# Designing a minibinder for a DUF302 domain-containing protein from Pseudomonadota

Target sequence: MSARRIWPWLLIVAAALSASSQAAEPGVVVRSVKGDFADVEERVLIALQNRGLVLNYTAHIGTMLERTGKDIGRPRLLYRDAQMLEFCSVVVSRDTMEADPRNIVFCPYSIAIYTLPKEPGRVYVAYRKPPAIGSDQSVKALRAVGKLLDDIADEALK

Starting binder: DELRRELEALSEEFVRVIDELLSRLDPDSPQAKLARMAKKAHGKYMDNLFRQAAESGDGEGLIEQAISLLRERIAYRRSQLAAA

Here is the predicted structure of the unmutated complex.
């Protein structure tokens, strides 16, 4: 006669600590809204212009990838539309470099706007925030860059 | 100097095209609201651009990029007028 008084659910409590930790992508923010690419692009431009930010460059990444993809035998369309708006903030970027000259590697700042072939009517706004590293002064200055980018995206997408 | 005149001419064209678009749109529409916001932001941008170009070591580069941007935005707004 087997002893049936021991239940096998005594009771692996350690399983709750096995939650998979997917590493968050450090500093990459991806947001989206229903709408048209041209309208979202204009809202991002308005948000930059309202802050007195001057564009250094607009990269037409979607057009470049489509054109060059055919030339190298990789014709798959990656984006329907894709642009990257590049800018500096004279004050904010200077603050980072005064704190640590190595922070030059995070300039210029950029915001990408793109649409995907399989997701009509959805527009993505994406950017990277610099890691908040170094001295206390450097951390504070780099966080101000991240806040600037977040505030631009918040205005553009509201 | 030639770049500044081209930029000023494009700035005036941008405003004219937006004002024509606004005259055709329902003033309460989302499209009219966005166009008014774009016009106001453009004025701030032009003021800041001239100030920053005067203070920059590469003021011509900033003006050239602004010319490129305005050409694209004017073409977009003209396509909206053609569709209206």
């Amino acid at each position: 006669m087997s002893a049936r008084r021991i239940w096998p659910w005594l009771l692996i409590v350690a399983a709750a600590l096995s939650a998979s930790s997917q590493a968050a992508e450090p500093g990459v923010v991806v947001r989206s809204v229903k709408g048209d690419f041209a309208d979202v692009e204009e809202r991002v431009l308005i948000a930059l212009q309202n802050r007195g930010l001057v564009l250094n460059y607009t990269a037409h990444i979607g057009t470049m990838l489509e054109r060059t993809g055919k030339d190298i035998g990789r014709p798959r369309l990656l984006y329907r539309d894709a642009q990257m708006l590049e800018f500096c903030s004279v004050v904010v970027s200077r603050d980072t470099m005064e704190a640590d000259p190595r922070n030059i590697v995070f300039c210029p700042y950029s915001i990408a706007i793109y649409t995907l072939p399989k997701e009509p009517g959805r527009v993505y706004v994406a950017y990277r925030k610099p890691p908040a590293i170094g001295s206390d002064q450097s951390v504070k200055a780099l966080r101000a860059v991240g806040k600037l980018l977040d505030d631009i995206a918040d205005e553009a997408l509201k | 100097d030639e770049l500044r005149r081209e930029l000023e001419a494009l700035s005036e064209e941008f405003v004219r095209v937006i004002d024509e678009l606004l005259s055709r749109l329902d003033p309460d529409s989302p499209q009219a609201k966005l166009a008014r916001m774009a016009k106001k932001a453009h004025g701030k941008y032009m003021d800041n651009l001239f100030r920053q170009a005067a203070e920059s070591g590469d003021g011509e580069g900033l003006i050239e990029q602004a010319i490129s941007l305005l050409r694209e935005r004017i073409a977009y707004r003209r396509s909206q007028l053609a569709a209206a």

All structures and changes in binding described here are computed predictions, not measurements.

## Mutant 1

Problem: What do Tyr45→Phe and Asn48→Leu do in the binder's second helix?

Solution: The mutant ranks worse than the starting design. Phe45 keeps the tyrosine's contacts with target Gln49 and Val54 and adds Gly52, which Leu48 touches as asparagine did. Binder Ala38, Gln52 and Gln65 lose contacts, perhaps outweighing the gains.

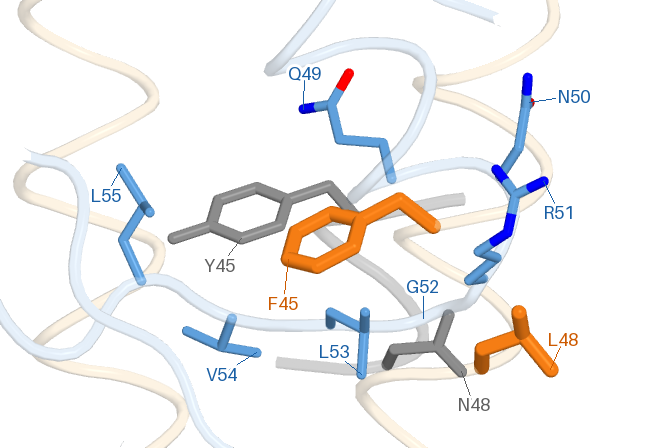
Tyr45→Phe and Asn48→Leu near target Gln49, Gly52 and Val54, with old side chains gray, new ones orange and target residues blue. Each close-up shows one of several predicted models, with close polar atoms joined by dashes; the discussion ignores those that don't recur across predictions.

## Mutant 2

Problem: How does the starting design, still the current lead, respond to Leu34→Tyr (helix 2) and Glu72→Thr (helix 3)?

Solution: It scores far below the lead, with no reliable placement on the target. Leu34 lay against target Asp39, Glu42 and Arg43, and Glu72 hydrogen-bonded to target His60. Disturbing either could be responsible.

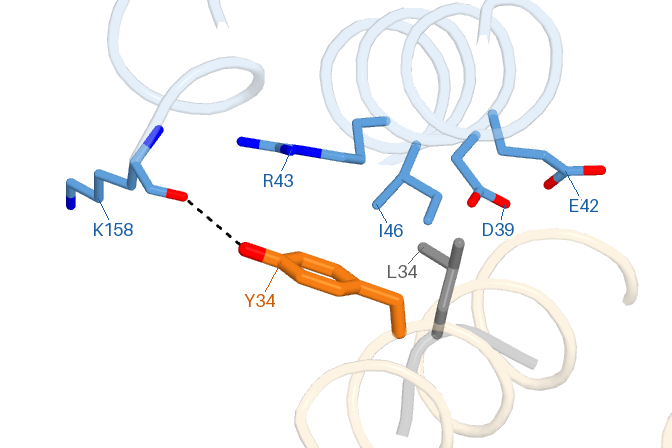
Leu34→Tyr beside target Asp39, Glu42 and Arg43.

## Mutant 3

Problem: What follows from combining Ala38→Gly, Tyr45→Met, Glu72→Trp and Arg77→Lys?

Solution: The mutant underperforms in silico. The binder shifts, with Trp72 against target Phe37, Glu41 and His60, and Met45 trading target Val54 for Leu45. Gly38 loses most of alanine's packing, and Lys77 drops the salt bridge to target Glu42, so the new contacts apparently fail to compensate.

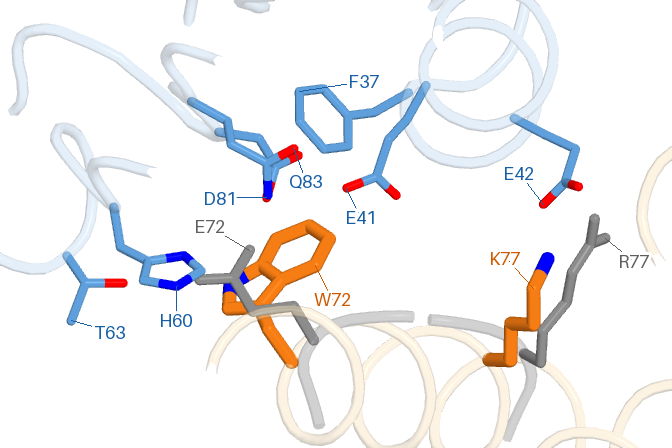
Glu72→Trp and Arg77→Lys near target Phe37, Glu41, Glu42 and His60, with the old binder superimposed on the new pose.

## Mutant 4

Problem: How do Leu69→Tyr and Arg73→Lys affect helix 3?

Solution: This is expected to be a weaker binder. Tyr69 gains a hydrogen bond to target Gln49 but leaves Leu55. Lys73 loses arginine's salt bridges to target Glu41 and Glu42, suggesting that positive charge alone cannot replace arginine's reach and geometry.

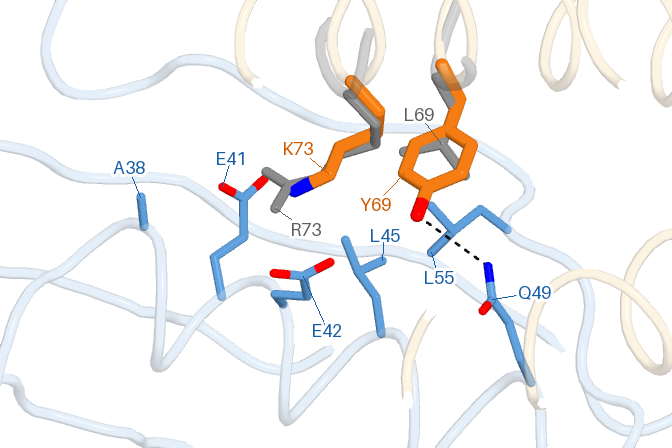
Leu69→Tyr and Arg73→Lys among target Glu41, Glu42, Gln49 and Leu55.

## Mutant 5

Problem: Where do Asn48→Asp and Gln65→Phe leave the design?

Solution: It comes out behind in the prediction. Phe65 spreads across target Leu55 to Thr58, further than glutamine did, but Asp48 only grazes target Gly52. Binder Leu69 loses target Leu55, and binder Glu72 its hydrogen bond, possibly because the ring displaces its neighbors.

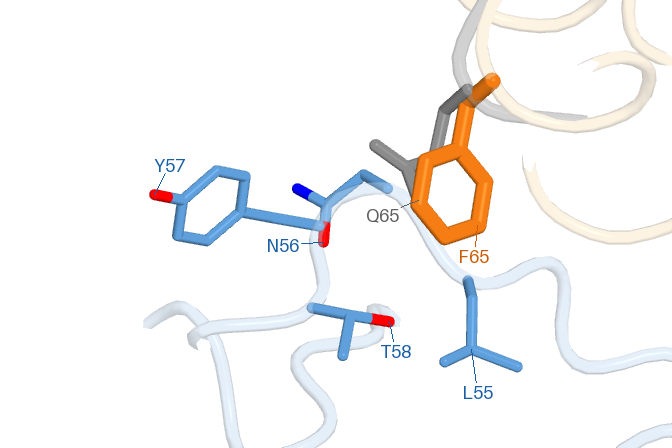
Gln65→Phe alongside target Leu55, Asn56, Tyr57 and Thr58.

## Mutant 6

Problem: What is the effect of Ala38→Thr with Glu72→Lys?

Solution: The mutant ranks far worse. Lys72 turns a like-charge pairing with target Glu41 into a salt bridge, but binder Arg73 loses its own bridge there, and the bond to target His60 disappears. Thr38 also packs less than alanine against target Glu42 and Ile46.

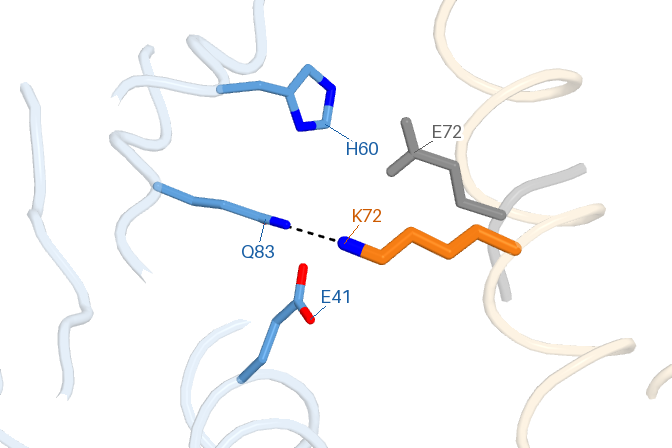
Glu72→Lys near target Glu41, His60 and Gln83.

## Mutant 7

Problem: How does Met37→Arg fare together with Arg73→Trp?

Solution: The pair scores far below the current lead. Met37 rested on target Ile46, whereas Arg37 approaches the like-charged target Arg43. Trp73 forfeits both glutamate salt bridges and makes little contact in return. Both swaps plausibly hurt.

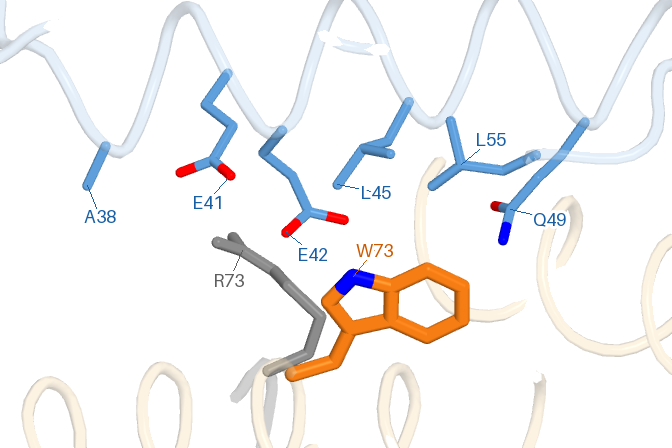
Arg73→Trp near target Glu41, Glu42 and Leu45.

## Mutant 8

Problem: What happens with Ala41→Asn (helix 2) and Tyr76→Glu (helix 3)?

Solution: The mutant underperforms badly in silico, and its placement is uncertain. Ala41 sat on target Ile46, a hydrophobic partner that may not suit asparagine. Tyr76 touched target Ala38 and hydrogen-bonded to Asp39, where glutamate might be repelled.

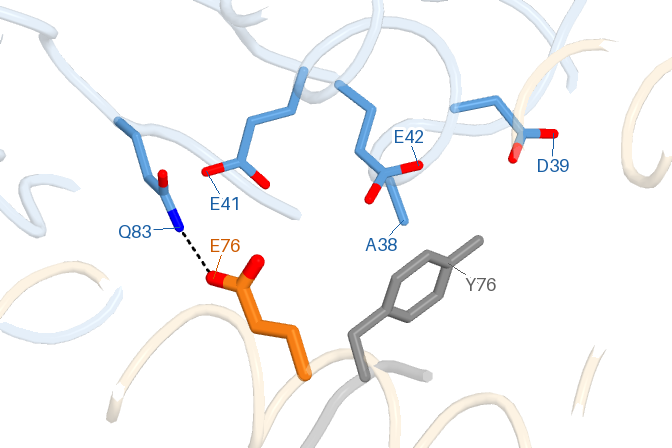
Tyr76→Glu beside target Ala38 and Asp39.

## Mutant 9

Problem: Do Leu49→Val (helix 2) and Leu62→Gln (helix 3) matter?

Solution: The mutant ranks about level, so the current lead stays. Both leucines only brushed the target. Val49 now packs against target Val54, while Gln62 makes no lasting contact.

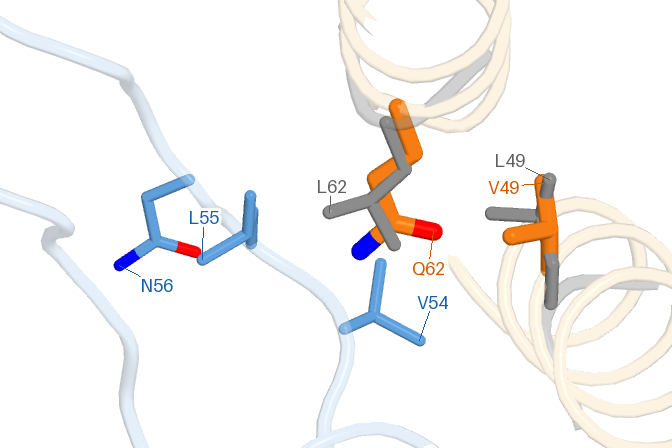
Leu49→Val and Leu62→Gln near target Val54, Leu55 and Asn56.

## Mutant 10

Problem: What comes of Asn48→Leu with Leu49→Ile?

Solution: The mutant outperforms the starting design in silico and becomes the current lead. Leu48 stays on target Gly52, Ile49 settles onto target Val54, and binder Tyr45 gains a hydrogen bond to the backbone of target Leu55. Binder Gln52 and Gln65 lose contacts. Hydrophobic coverage of this loop may help, though Leu48 was also in mutant 1 and neither swap is tested alone.

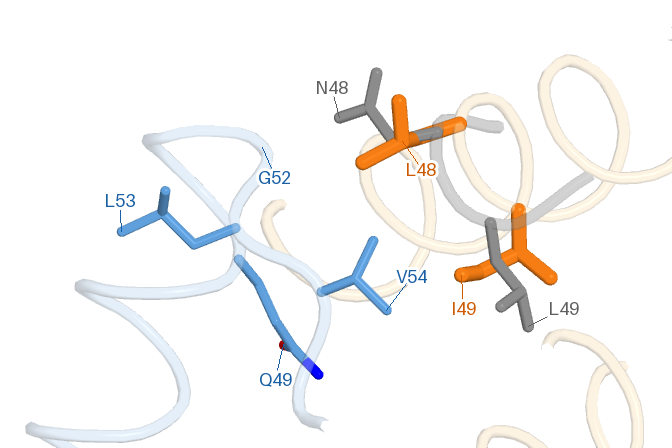
Asn48→Leu and Leu49→Ile beside target Gly52 and Val54.

## Mutant 11

Problem: How does this lead respond to Phe14→Tyr, Pro30→Lys, Tyr45→Phe and Leu69→Phe?

Solution: The mutant comes out ahead in the prediction, and all four swaps carry forward. Where proline had no steady contact, Lys30 forms salt bridges with target Asp36 and Asp39. Phe45 gives up its hydrogen bond but adds target Gly52. Phe69 leaves target Leu45, keeps Leu55 and joins Phe45 on target Gln49 and Val54.

Tyr14, in helix 1, remains off the interface, and binder Ile49 loses its packing. Charge pairing and aromatic coverage are likely contributors, but the credit cannot be divided.

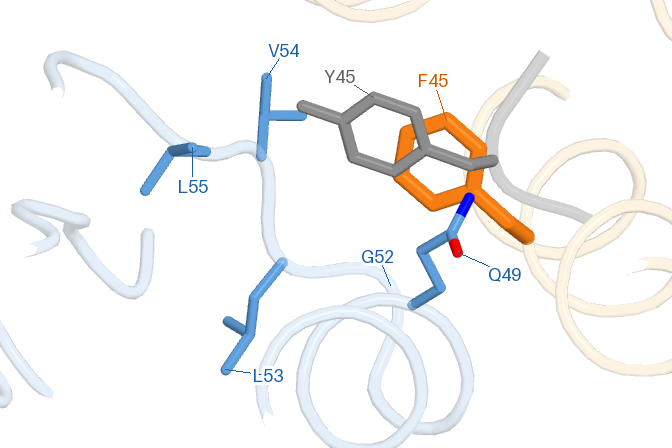
Tyr45→Phe against target Gln49, Gly52 and Val54.

## Mutant 12

Problem: What do Ala41→Met, Lys44→Glu, Phe45→Trp and Leu48→Gln do to helix 2?

Solution: A much weaker binder is expected. Met41 adds contact with target Asn50, and Trp45 and Gln48 add hydrogen bonds to the target's backbone. Packing of position 44 on target Asn50 and position 48 on target Arg51 fades, but the contacts do not explain so large a drop.

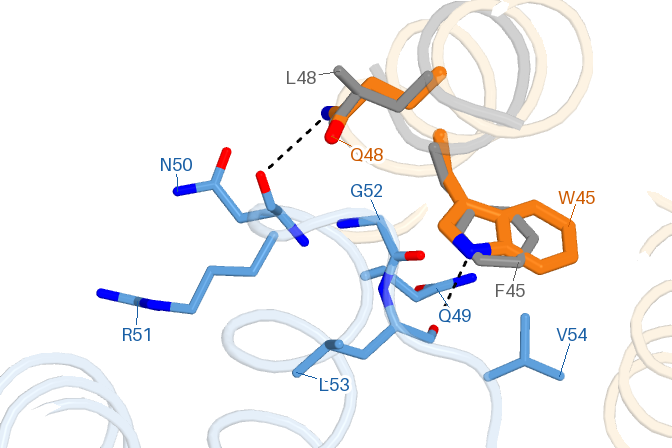
Phe45→Trp and Leu48→Gln along target Gln49 to Val54.

## Mutant 13

Problem: What results from Lys44→Leu with Phe45→Lys?

Solution: The mutant ranks far worse. The binder docks differently: Leu44 meets target Gln49 instead of Asn50, and Lys45 pairs with target Glu41, abandoning the loop that phenylalanine covered. The ring may help hold the lead in place.

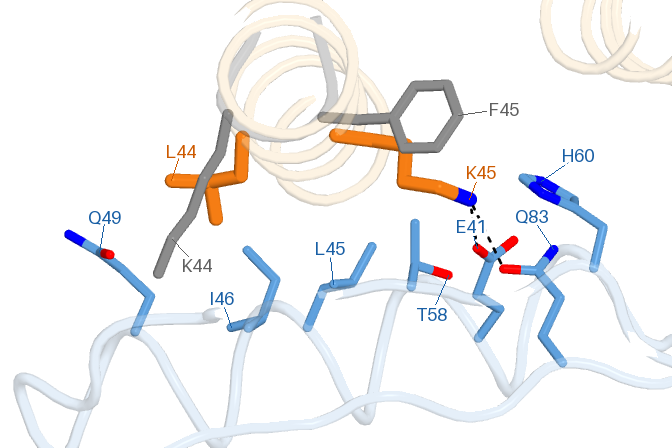
Phe45→Lys and Lys44→Leu near target Glu41 and Gln49, with the old binder superimposed on the new pose.

## Mutant 14

Problem: How do Lys30→Arg, Ala66→Ser, Arg73→Leu and Arg77→Leu fare?

Solution: The mutant falls far behind in the prediction, with no trustworthy binding geometry. In the lead, Lys30 bridges two target aspartates, Ala66 skims target Val54, Arg73 lies on target Leu45 and Arg77 pairs with target Glu42. Removing two positive charges near an acidic surface is a plausible cause.

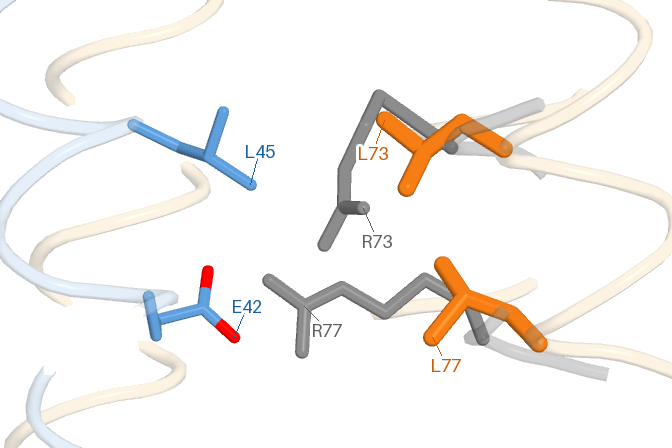
Arg73→Leu and Arg77→Leu near target Glu42 and Leu45, with the mutant superimposed on the earlier pose.

## Mutant 15

Problem: What is the effect of Phe45→Tyr, Leu48→His, Leu62→Lys and Phe69→Leu?

Solution: The mutant scores far below the current lead. Tyr45 retains only target Gln49, His48 loses target Arg51, and Leu69 makes only glancing contacts. Lys62 remains peripheral, while binder Lys30 loses target Asp36. Uncovering the loop around target Val54 probably contributes.

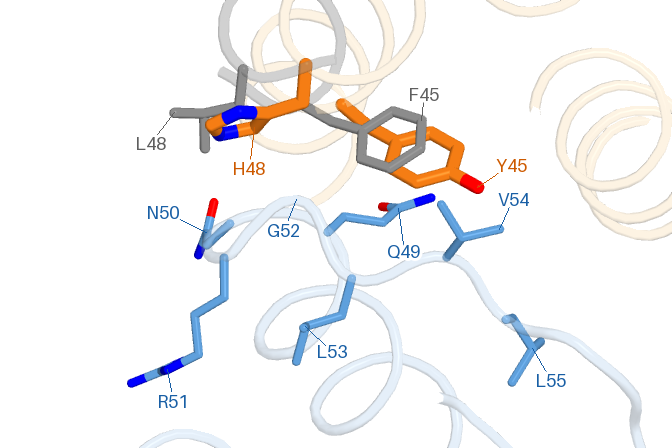
Phe45→Tyr and Leu48→His near target Gln49, Arg51, Gly52 and Val54.

## Mutant 16

Problem: What follows from Lys30→Glu, Ala38→Val, Phe45→Gly and Leu48→Gly?

Solution: The mutant underperforms heavily in silico. Val38 adds contact with target Glu42, but Glu30 loses both aspartate salt bridges, as expected for a charge reversal. The glycines remove nearly all their positions' packing on the target loop and may also loosen helix 2.

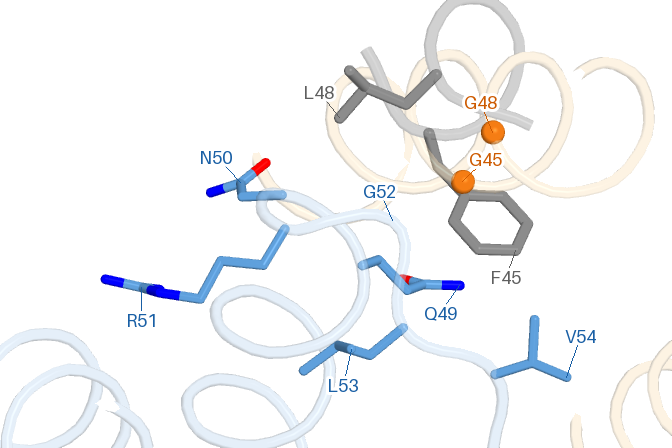
Phe45→Gly and Leu48→Gly opposite target Gln49 to Val54.

## What this target wants from a binder

The best design is mutant 11, which ranks better than the start and has a confidently predicted interface. It carries Phe14→Tyr, Pro30→Lys, Tyr45→Phe, Asn48→Leu, Leu49→Ile and Leu69→Phe.

Final binder: DELRRELEALSEEYVRVIDELLSRLDPDSKQAKLARMAKKAHGKFMDLIFRQAAESGDGEGLIEQAISFLRERIAYRRSQLAAA

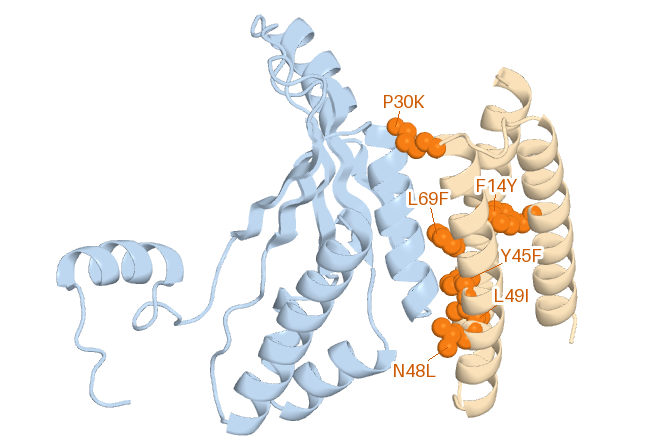
The final complex, with the target pale blue, the binder pale orange and side chains that differ from the start as orange spheres.

The predictions favor hydrophobic coverage of target Gln49 and the following loop, through binder Phe45, Leu48 and Phe69, flanked by hydrogen bonds from binder Gln52 and Gln65. They also favor positive charge opposite the target's acidic patch: binder Lys30 for Asp36 and Asp39, and binder Arg77 for Glu42. Along the target's helix, the preferred design keeps binder Leu34 and Arg73, with small alanines at binder positions 38 and 41 against target Ile46.

The predictions discourage acidic side chains facing that patch, replacing binder Arg73 or Arg77, and glycine or lysine at binder position 45. Extra hydrogen bonds or salt bridges do not guarantee a better ranking. Because every mutant combines swaps, these preferences are inferences about combinations.